Target, a nuclear transport factor 2 family protein from Gilvimarinus: MKHWCTAVVLWLVSALAMAQHSIQVQDQVAAYNLHDADKYASYFHDDIEVYNYPDTPVTSGKGALIATTSRTFAQHEPTSEILKVIELNDKVITLERASYKVKGTRQQMDVVKIYQFQGGLIRRMTFMN

Starting binder, a nanobody: QVQLVESGGGLVQTGDSLRLSCAASGRTDDVIFFGWFRQAPGKERELVAAISGDGSSTYYADFAKGRFTISRDNAKNMLYLRMSSLKPEDTAVYYCAAKETDFLITNARFYDYWGQGTQVTVSS

Co-folded model of the target and the binder:
Amino acid sequence: MKHWCTAVVLWLVSALAMAQHSIQVQDQVAAYNLHDADKYASYFHDDIEVYNYPDTPVTSGKGALIATTSRTFAQHEPTSEILKVIELNDKVITLERASYKVKGTRQQMDVVKIYQFQGGLIRRMTFMN
Amino acid sequence: QVQLVESGGGLVQTGDSLRLSCAASGRTDDVIFFGWFRQAPGKERELVAAISGDGSSTYYADFAKGRFTISRDNAKNMLYLRMSSLKPEDTAVYYCAAKETDFLITNARFYDYWGQGTQVTVSS
Repeated sequence: MKHWCTAVVLWLVSALAMAQHSIQVQDQVAAYNLHDADKYASYFHDDIEVYNYPDTPVTSGKGALIATTSRTFAQHEPTSEILKVIELNDKVITLERASYKVKGTRQQMDVVKIYQFQGGLIRRMTFMN
Repeated sequence: QVQLVESGGGLVQTGDSLRLSCAASGRTDDVIFFGWFRQAPGKERELVAAISGDGSSTYYADFAKGRFTISRDNAKNMLYLRMSSLKPEDTAVYYCAAKETDFLITNARFYDYWGQGTQVTVSS
């Protein structure tokens, strides 16, 4: 009885110590690094909008996201490492170190991403380099 | 595979207008973005403007804003760049390009298909 109550309290404290939206962003980056387009897309709202900073739309809707992300995985074999995370209200901002295969060689670049949540899913993602 | 062929370049005077055309053929349904790039002598290739494959989204480099218009005719598989108020510094080879991915639309190395280019020369 006492050990069960202690485990429940510790679990609740551990859950409160981590920001919920930033956990989801970390998990979607992990799916991205596995090149699992369906799992990656599962973190996004059906009506996801992707922008090139500041406001150029580049992808609209989950179906398009899956298709374009699958092509990116096949053509560029990307990986991403989160270097910094900031969470403010419904937004998560990351600095990510990305690596891409381009014409047979790997290139690195740092990208800032702004993830905006709605209903526990990423509704808007803006990338800036 | 996507094939791109530019046309419409030439010699013009400062202040003139010119329209470049790019005919696209092949598997164009897979193209997510088309772009116009330019390369002046001794310089790196730089983005002028980009347009989504369905024509719904456009991007312009700062030097192009207010002077250049990118457009697409999906029925004809044509891409256009209308350039107005031309200046000598707009002198370059202009390239049509296409990519099948939606990220890094300003970075030439992520465009997989390129035309051979068309020369635009703007005299003072």

The target site combined a helical side, including Thr68, Arg71, Thr72, Gln75 and His76, with strands bearing Asn52 and the largely hydrophobic Val50, Val58, Tyr100, Met109 and Phe127. The nanobody engaged it mainly through CDR3, its third binding loop. Residues are numbered sequentially along each chain, not by an antibody scheme. All structures and binding changes were computed, not measured in the laboratory.

## Variant 1: Ile32→Tyr, Phe33→Trp

Once Ile32→Tyr and Phe33→Trp were introduced into CDR1, predicted binding became neither tighter nor weaker. Position 32 still lay against target Thr68 and position 33 against target Val58, so the larger side chains found no new partners. The starting design remained the baseline.

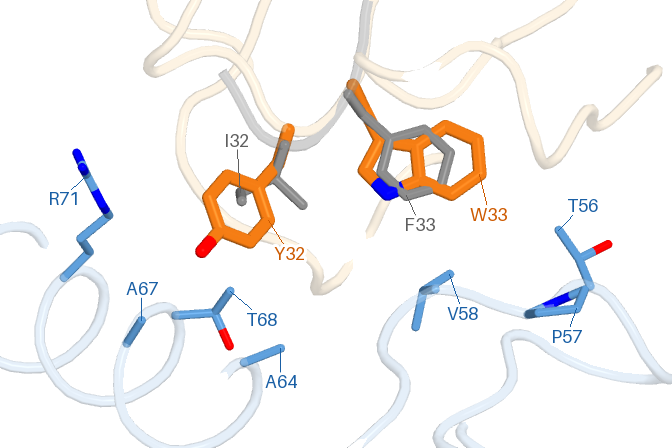
Ile32→Tyr and Phe33→Trp (old side chains gray, new orange) with target residues including Val58 and Thr68 (blue). Here and below, any dashes link polar atoms that lie close in one sampled model; a bond that most other predictions lack is treated as absent in the text.

## Variant 2: Lys99→Ile

The takeaway for Lys99→Ile in CDR3 was a large improvement in predicted binding. Neither residue made steady contact with the target, suggesting an indirect effect, perhaps on loop shape. Binder Asp30 and Thr101 gained backbone hydrogen bonds to target Arg71 and Thr72, respectively, and binder Ile32 reached target Val58. Binder Asp102 let go of target Val58 and Thr59. This variant became the baseline.

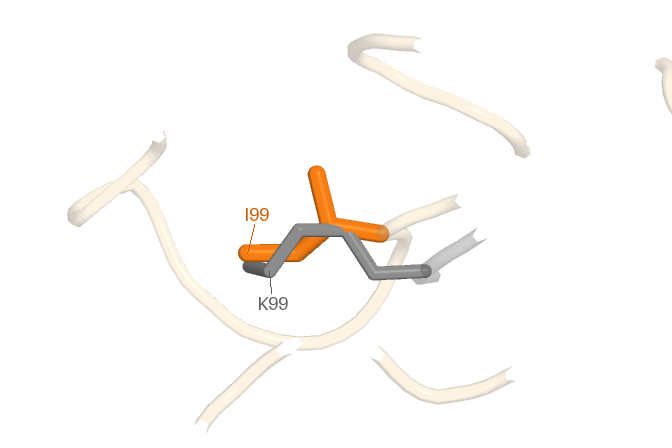
Lys99→Ile, with no target residue near enough to draw.

## Variant 3: Leu104→Gly, Arg109→Asp

For Leu104→Gly with Arg109→Asp in CDR3, the model expected binding to fall sharply. Glycine gave up leucine's packing against target Met109 and Phe127, and aspartate lost arginine's hydrogen bond to target Gln107. Either loss could have contributed, and neither swap was kept.

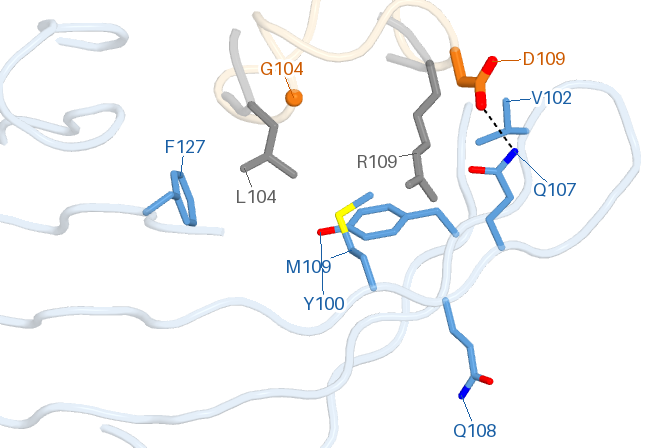
Leu104→Gly and Arg109→Asp with target Val102, Gln107, Met109 and Phe127.

## Variant 4: Asp102→Glu

With Asp102→Glu in CDR3, the nanobody became a tighter binder in the model. Aspartate had only grazed target Thr68, Thr72 and His76, whereas glutamate rested against target Tyr100. The extra methylene may have let the same charge sit more comfortably. The swap was carried forward.

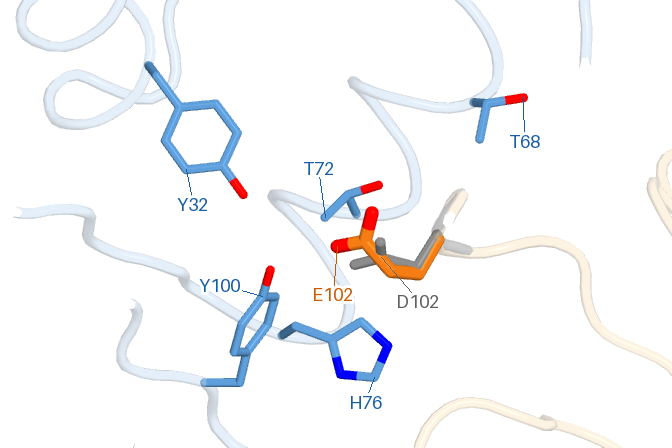
Asp102→Glu with target Thr68, Thr72, His76 and Tyr100.

## Variant 5: Leu104→Ile, Arg109→Glu

The result for Leu104→Ile with Arg109→Glu was improved predicted binding. Isoleucine preserved the hydrophobic contacts with target Met109 and Phe127. Arginine had engaged target Val102 and Gln107, while glutamate instead packed against and hydrogen-bonded to target Tyr100. Binder Glu102 gained target Thr72, and binder Phe110 lost target His76. Both swaps entered the baseline, their separate contributions unresolved.

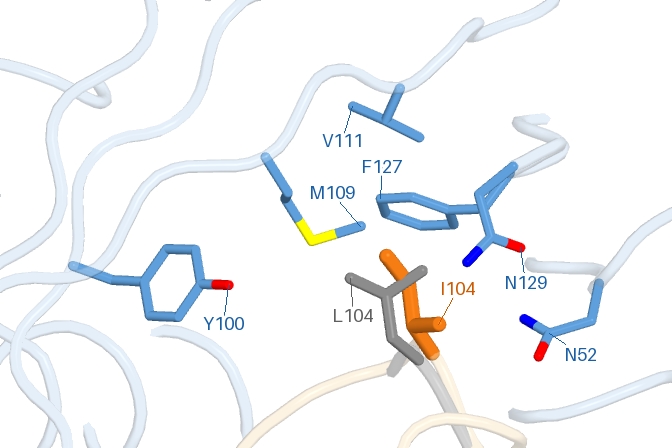
Leu104→Ile with target Met109, Val111 and Phe127.

## Variant 6: Phe103→Met

For Phe103→Met in CDR3, binding was expected to drop steeply. In the current baseline, the ring occupied a pocket of target Val50, Val58, Thr59, Leu65, Thr68 and Phe127, with a backbone hydrogen bond to target Asn52. Methionine lay instead against target Thr72, His76 and Tyr100, suggesting that a flexible chain anchored poorly in the pocket. Phenylalanine was retained.

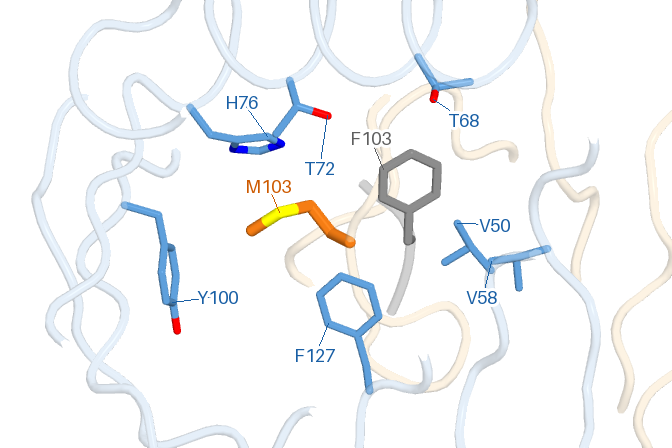
Phe103→Met with target Val58, Thr72, His76, Tyr100 and Phe127.

## Variant 7: Phe103→Arg

Once Phe103→Arg was introduced, modelled binding became far weaker. Arginine kept target Val50, Asn52, Val58 and Phe127 as partners and added hydrogen bonds to target Tyr40 and Thr69. These probably could not repay the cost of burying a charge in a largely nonpolar pocket. The swap was dropped.

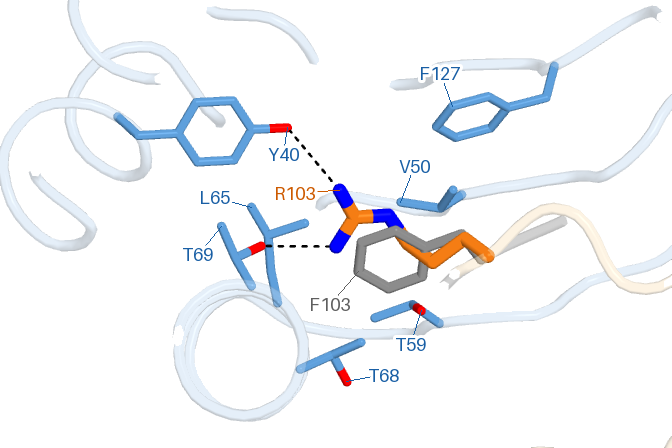
Phe103→Arg with target Tyr40, Val50, Val58, Thr69 and Phe127.

## Variant 8: Phe103→Trp

The takeaway for Phe103→Trp was that predicted binding deteriorated. Tryptophan preserved all of phenylalanine's contacts and also reached target Met125, but binder Ile32 lost target Val58. The larger ring may have suited the pocket's chemistry while crowding it. The baseline stood.

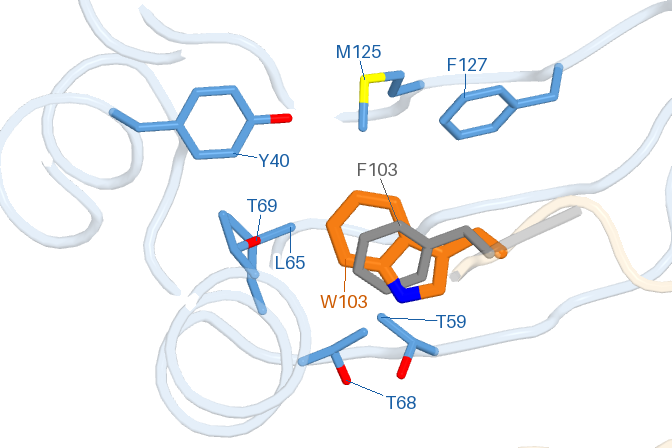
Phe103→Trp with target Leu65, Thr68, Met125 and Phe127.

## Variant 9: Thr101→Asp, Ile105→Val

For Thr101→Asp with Ile105→Val in CDR3, the model expected a large fall in binding. Local contacts did not explain it: aspartate kept threonine's partners, target Arg71, Thr72, Gln75 and His76, and valine kept target Asn52 and Val58. Elsewhere, binder Ile32, Glu102 and Glu109 lost packing against target Val58, Thr72 and Tyr100, respectively. Neither swap could be blamed alone, and both were discarded.

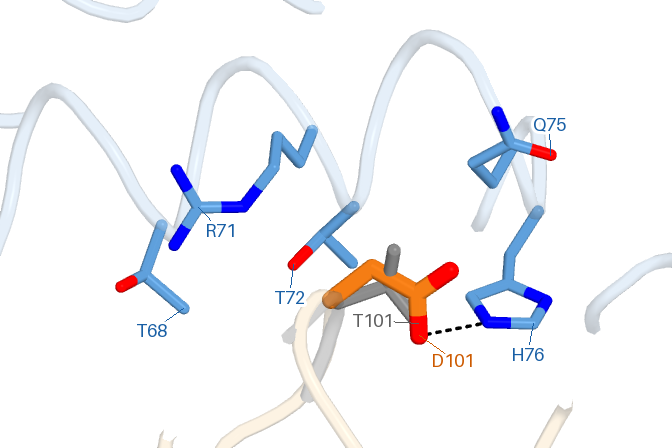
Thr101→Asp with target Arg71, Thr72, Gln75 and His76.

## Variant 10: Ile32→Gln

With Ile32→Gln in CDR1, the nanobody was predicted to bind far more weakly. Glutamine still touched target Thr68 but traded packing against target Val58 for hydrogen bonds to that residue's backbone and to target Thr59. Since tyrosine had been tolerated, nonpolar surface probably mattered more here than added hydrogen bonds. Isoleucine stayed.

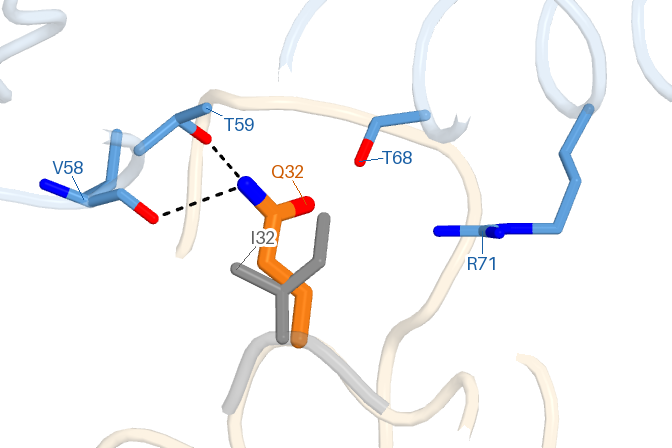
Ile32→Gln with target Val58, Thr59 and Thr68.

## Variant 11: Phe103→Leu

The result for Phe103→Leu was a severe deterioration in predicted binding. Leucine remained in the pocket but no longer reached target Leu65, and binder packing against target Pro57, Tyr100 and Met109 thinned elsewhere. Hydrophobicity without the ring's size and shape was apparently insufficient. The swap was not kept.

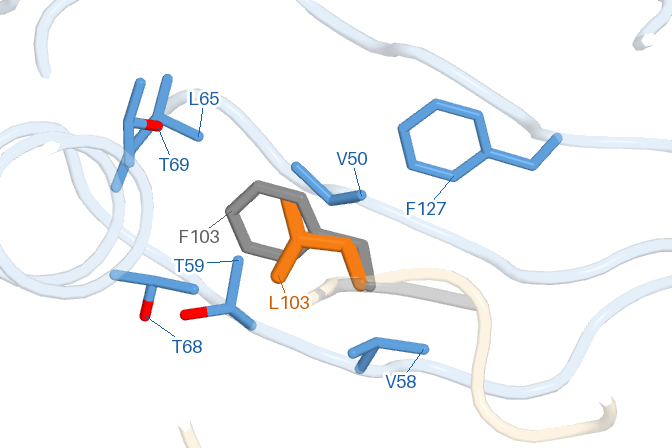
Phe103→Leu with target Val50, Val58, Leu65 and Phe127.

## Variant 12: Asp112→Asn

For Asp112→Asn in CDR3, the model expected binding to hold. Aspartate had merely brushed target Gln75, and asparagine had no steady partner, so this peripheral charge seemed to matter little. The baseline was unchanged.

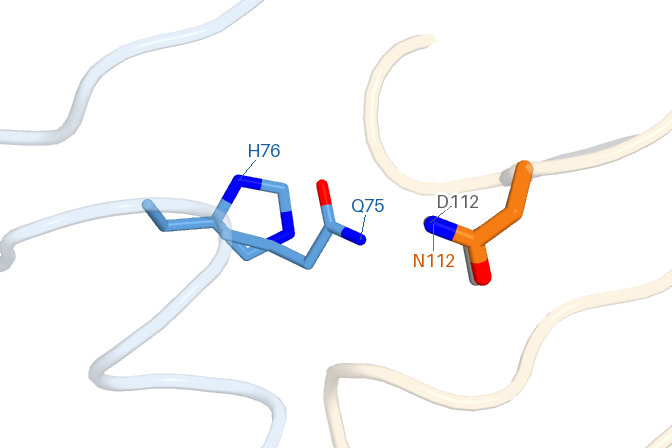
Asp112→Asn with target Gln75 and His76.

## Variant 13: Phe33→Leu

Once Phe33→Leu was introduced into CDR1, computed binding became much weaker. Leucine lost the contact with target Val58, and binder Ser57 in CDR2 lost its hydrogen bond to the backbone of target Pro57. With tryptophan tolerated earlier, this position appeared to need the reach of an aromatic ring. Phenylalanine stayed.

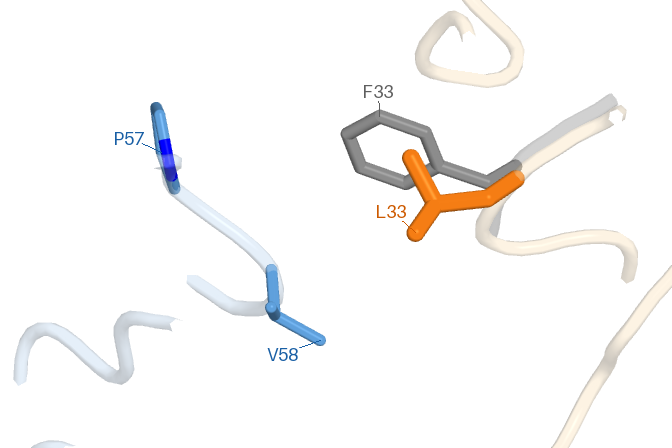
Phe33→Leu with target Pro57 and Val58.

## Variant 14: Thr101→Leu

The takeaway for Thr101→Leu was a large decline in predicted binding. Threonine had made a hydrogen bond to target His76 and a backbone one to target Thr72. Leucine made neither, lying against those residues and target Tyr100 as the whole nanobody shifted. A bulky nonpolar group probably fitted this polar helical surface poorly. The swap was discarded.

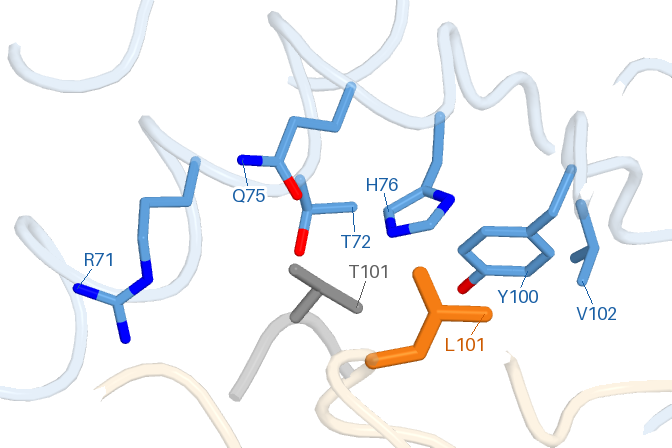
Thr101→Leu with target Thr72, His76 and Tyr100.

## Variant 15: Ile104→Gly

For Ile104→Gly, binding was expected to fall greatly. Glycine lost target Phe127 and scarcely reached target Met109, and the nanobody moved, giving up backbone hydrogen bonds to target Arg71. Lost hydrophobic packing, perhaps with added loop flexibility, was the likely cause, and may also have contributed in variant 3. Isoleucine was retained.

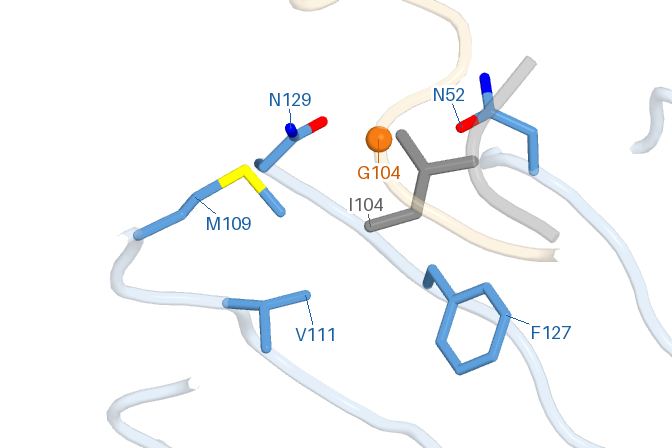
Ile104→Gly with target Met109, Val111 and Phe127.

## Variant 16: Asn107→Leu

With Asn107→Leu in CDR3, the modelled nanobody bound about as tightly as before. A hydrogen bond to target Asn129 gave way to packing against target Met109, possibly an even exchange. The baseline kept asparagine.

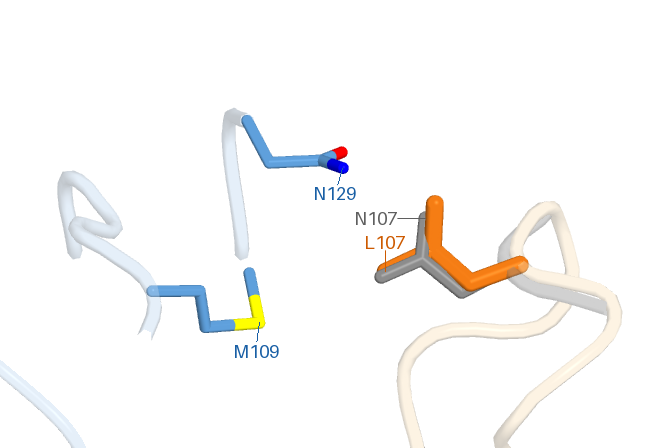
Asn107→Leu with target Met109 and Asn129.

## Variant 17: Glu102→Asp, Phe110→Leu

The result for Glu102→Asp with Phe110→Leu in CDR3 was weaker predicted binding. Leucine kept phenylalanine's contact with target Tyr100 but lost target Met109. Position 102 left target Thr72 to pack and hydrogen-bond with target Tyr100, while binder Glu109 lost both interactions with that tyrosine. The decline agreed with variant 4, although the two swaps were not separated. Neither was kept.

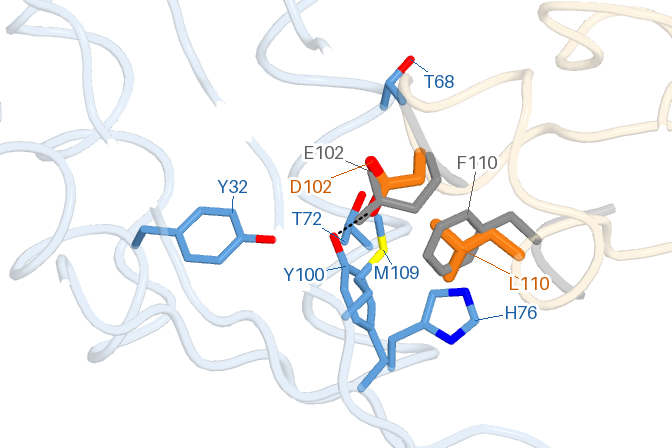
Glu102→Asp and Phe110→Leu with target Thr72, Tyr100 and Met109.

## Final design

The best design was variant 5, which carried Lys99→Ile, Asp102→Glu, Leu104→Ile and Arg109→Glu. It was predicted to bind far better than the start, with a confidently modelled interface.

Final sequence: QVQLVESGGGLVQTGDSLRLSCAASGRTDDVIFFGWFRQAPGKERELVAAISGDGSSTYYADFAKGRFTISRDNAKNMLYLRMSSLKPEDTAVYYCAAIETEFIITNAEFYDYWGQGTQVTVSS

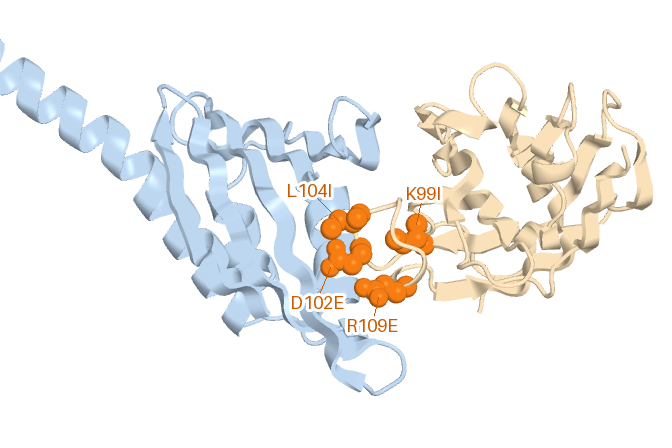
The final complex, with the target pale blue, the binder pale orange and side chains differing from the start as orange spheres.

The predictions favored a binder anchored by Phe103 in the pocket lined by target Val50, Val58, Leu65 and Phe127. Around it, they favored a branched hydrophobic residue at binder position 104 against target Met109 and Phe127, nonpolar bulk at 32, and an aromatic ring at 33 against target Val58. Small, polar binder Thr101 suited the target's helical side. Isoleucine was preferred to lysine at 99, apparently indirectly, and glutamate to aspartate at 102, while binder Glu109 was supported only together with Ile104. Binder positions 107 and 112 tolerated the swaps tried.

The changes to avoid, by these predictions, were replacing binder Phe103, even with another hydrophobic residue, and placing glycine at 104, glutamine at 32, or leucine at 33 or 101. Added hydrogen bonds at 32 and 103 did not appear to compensate for a poorer nonpolar fit.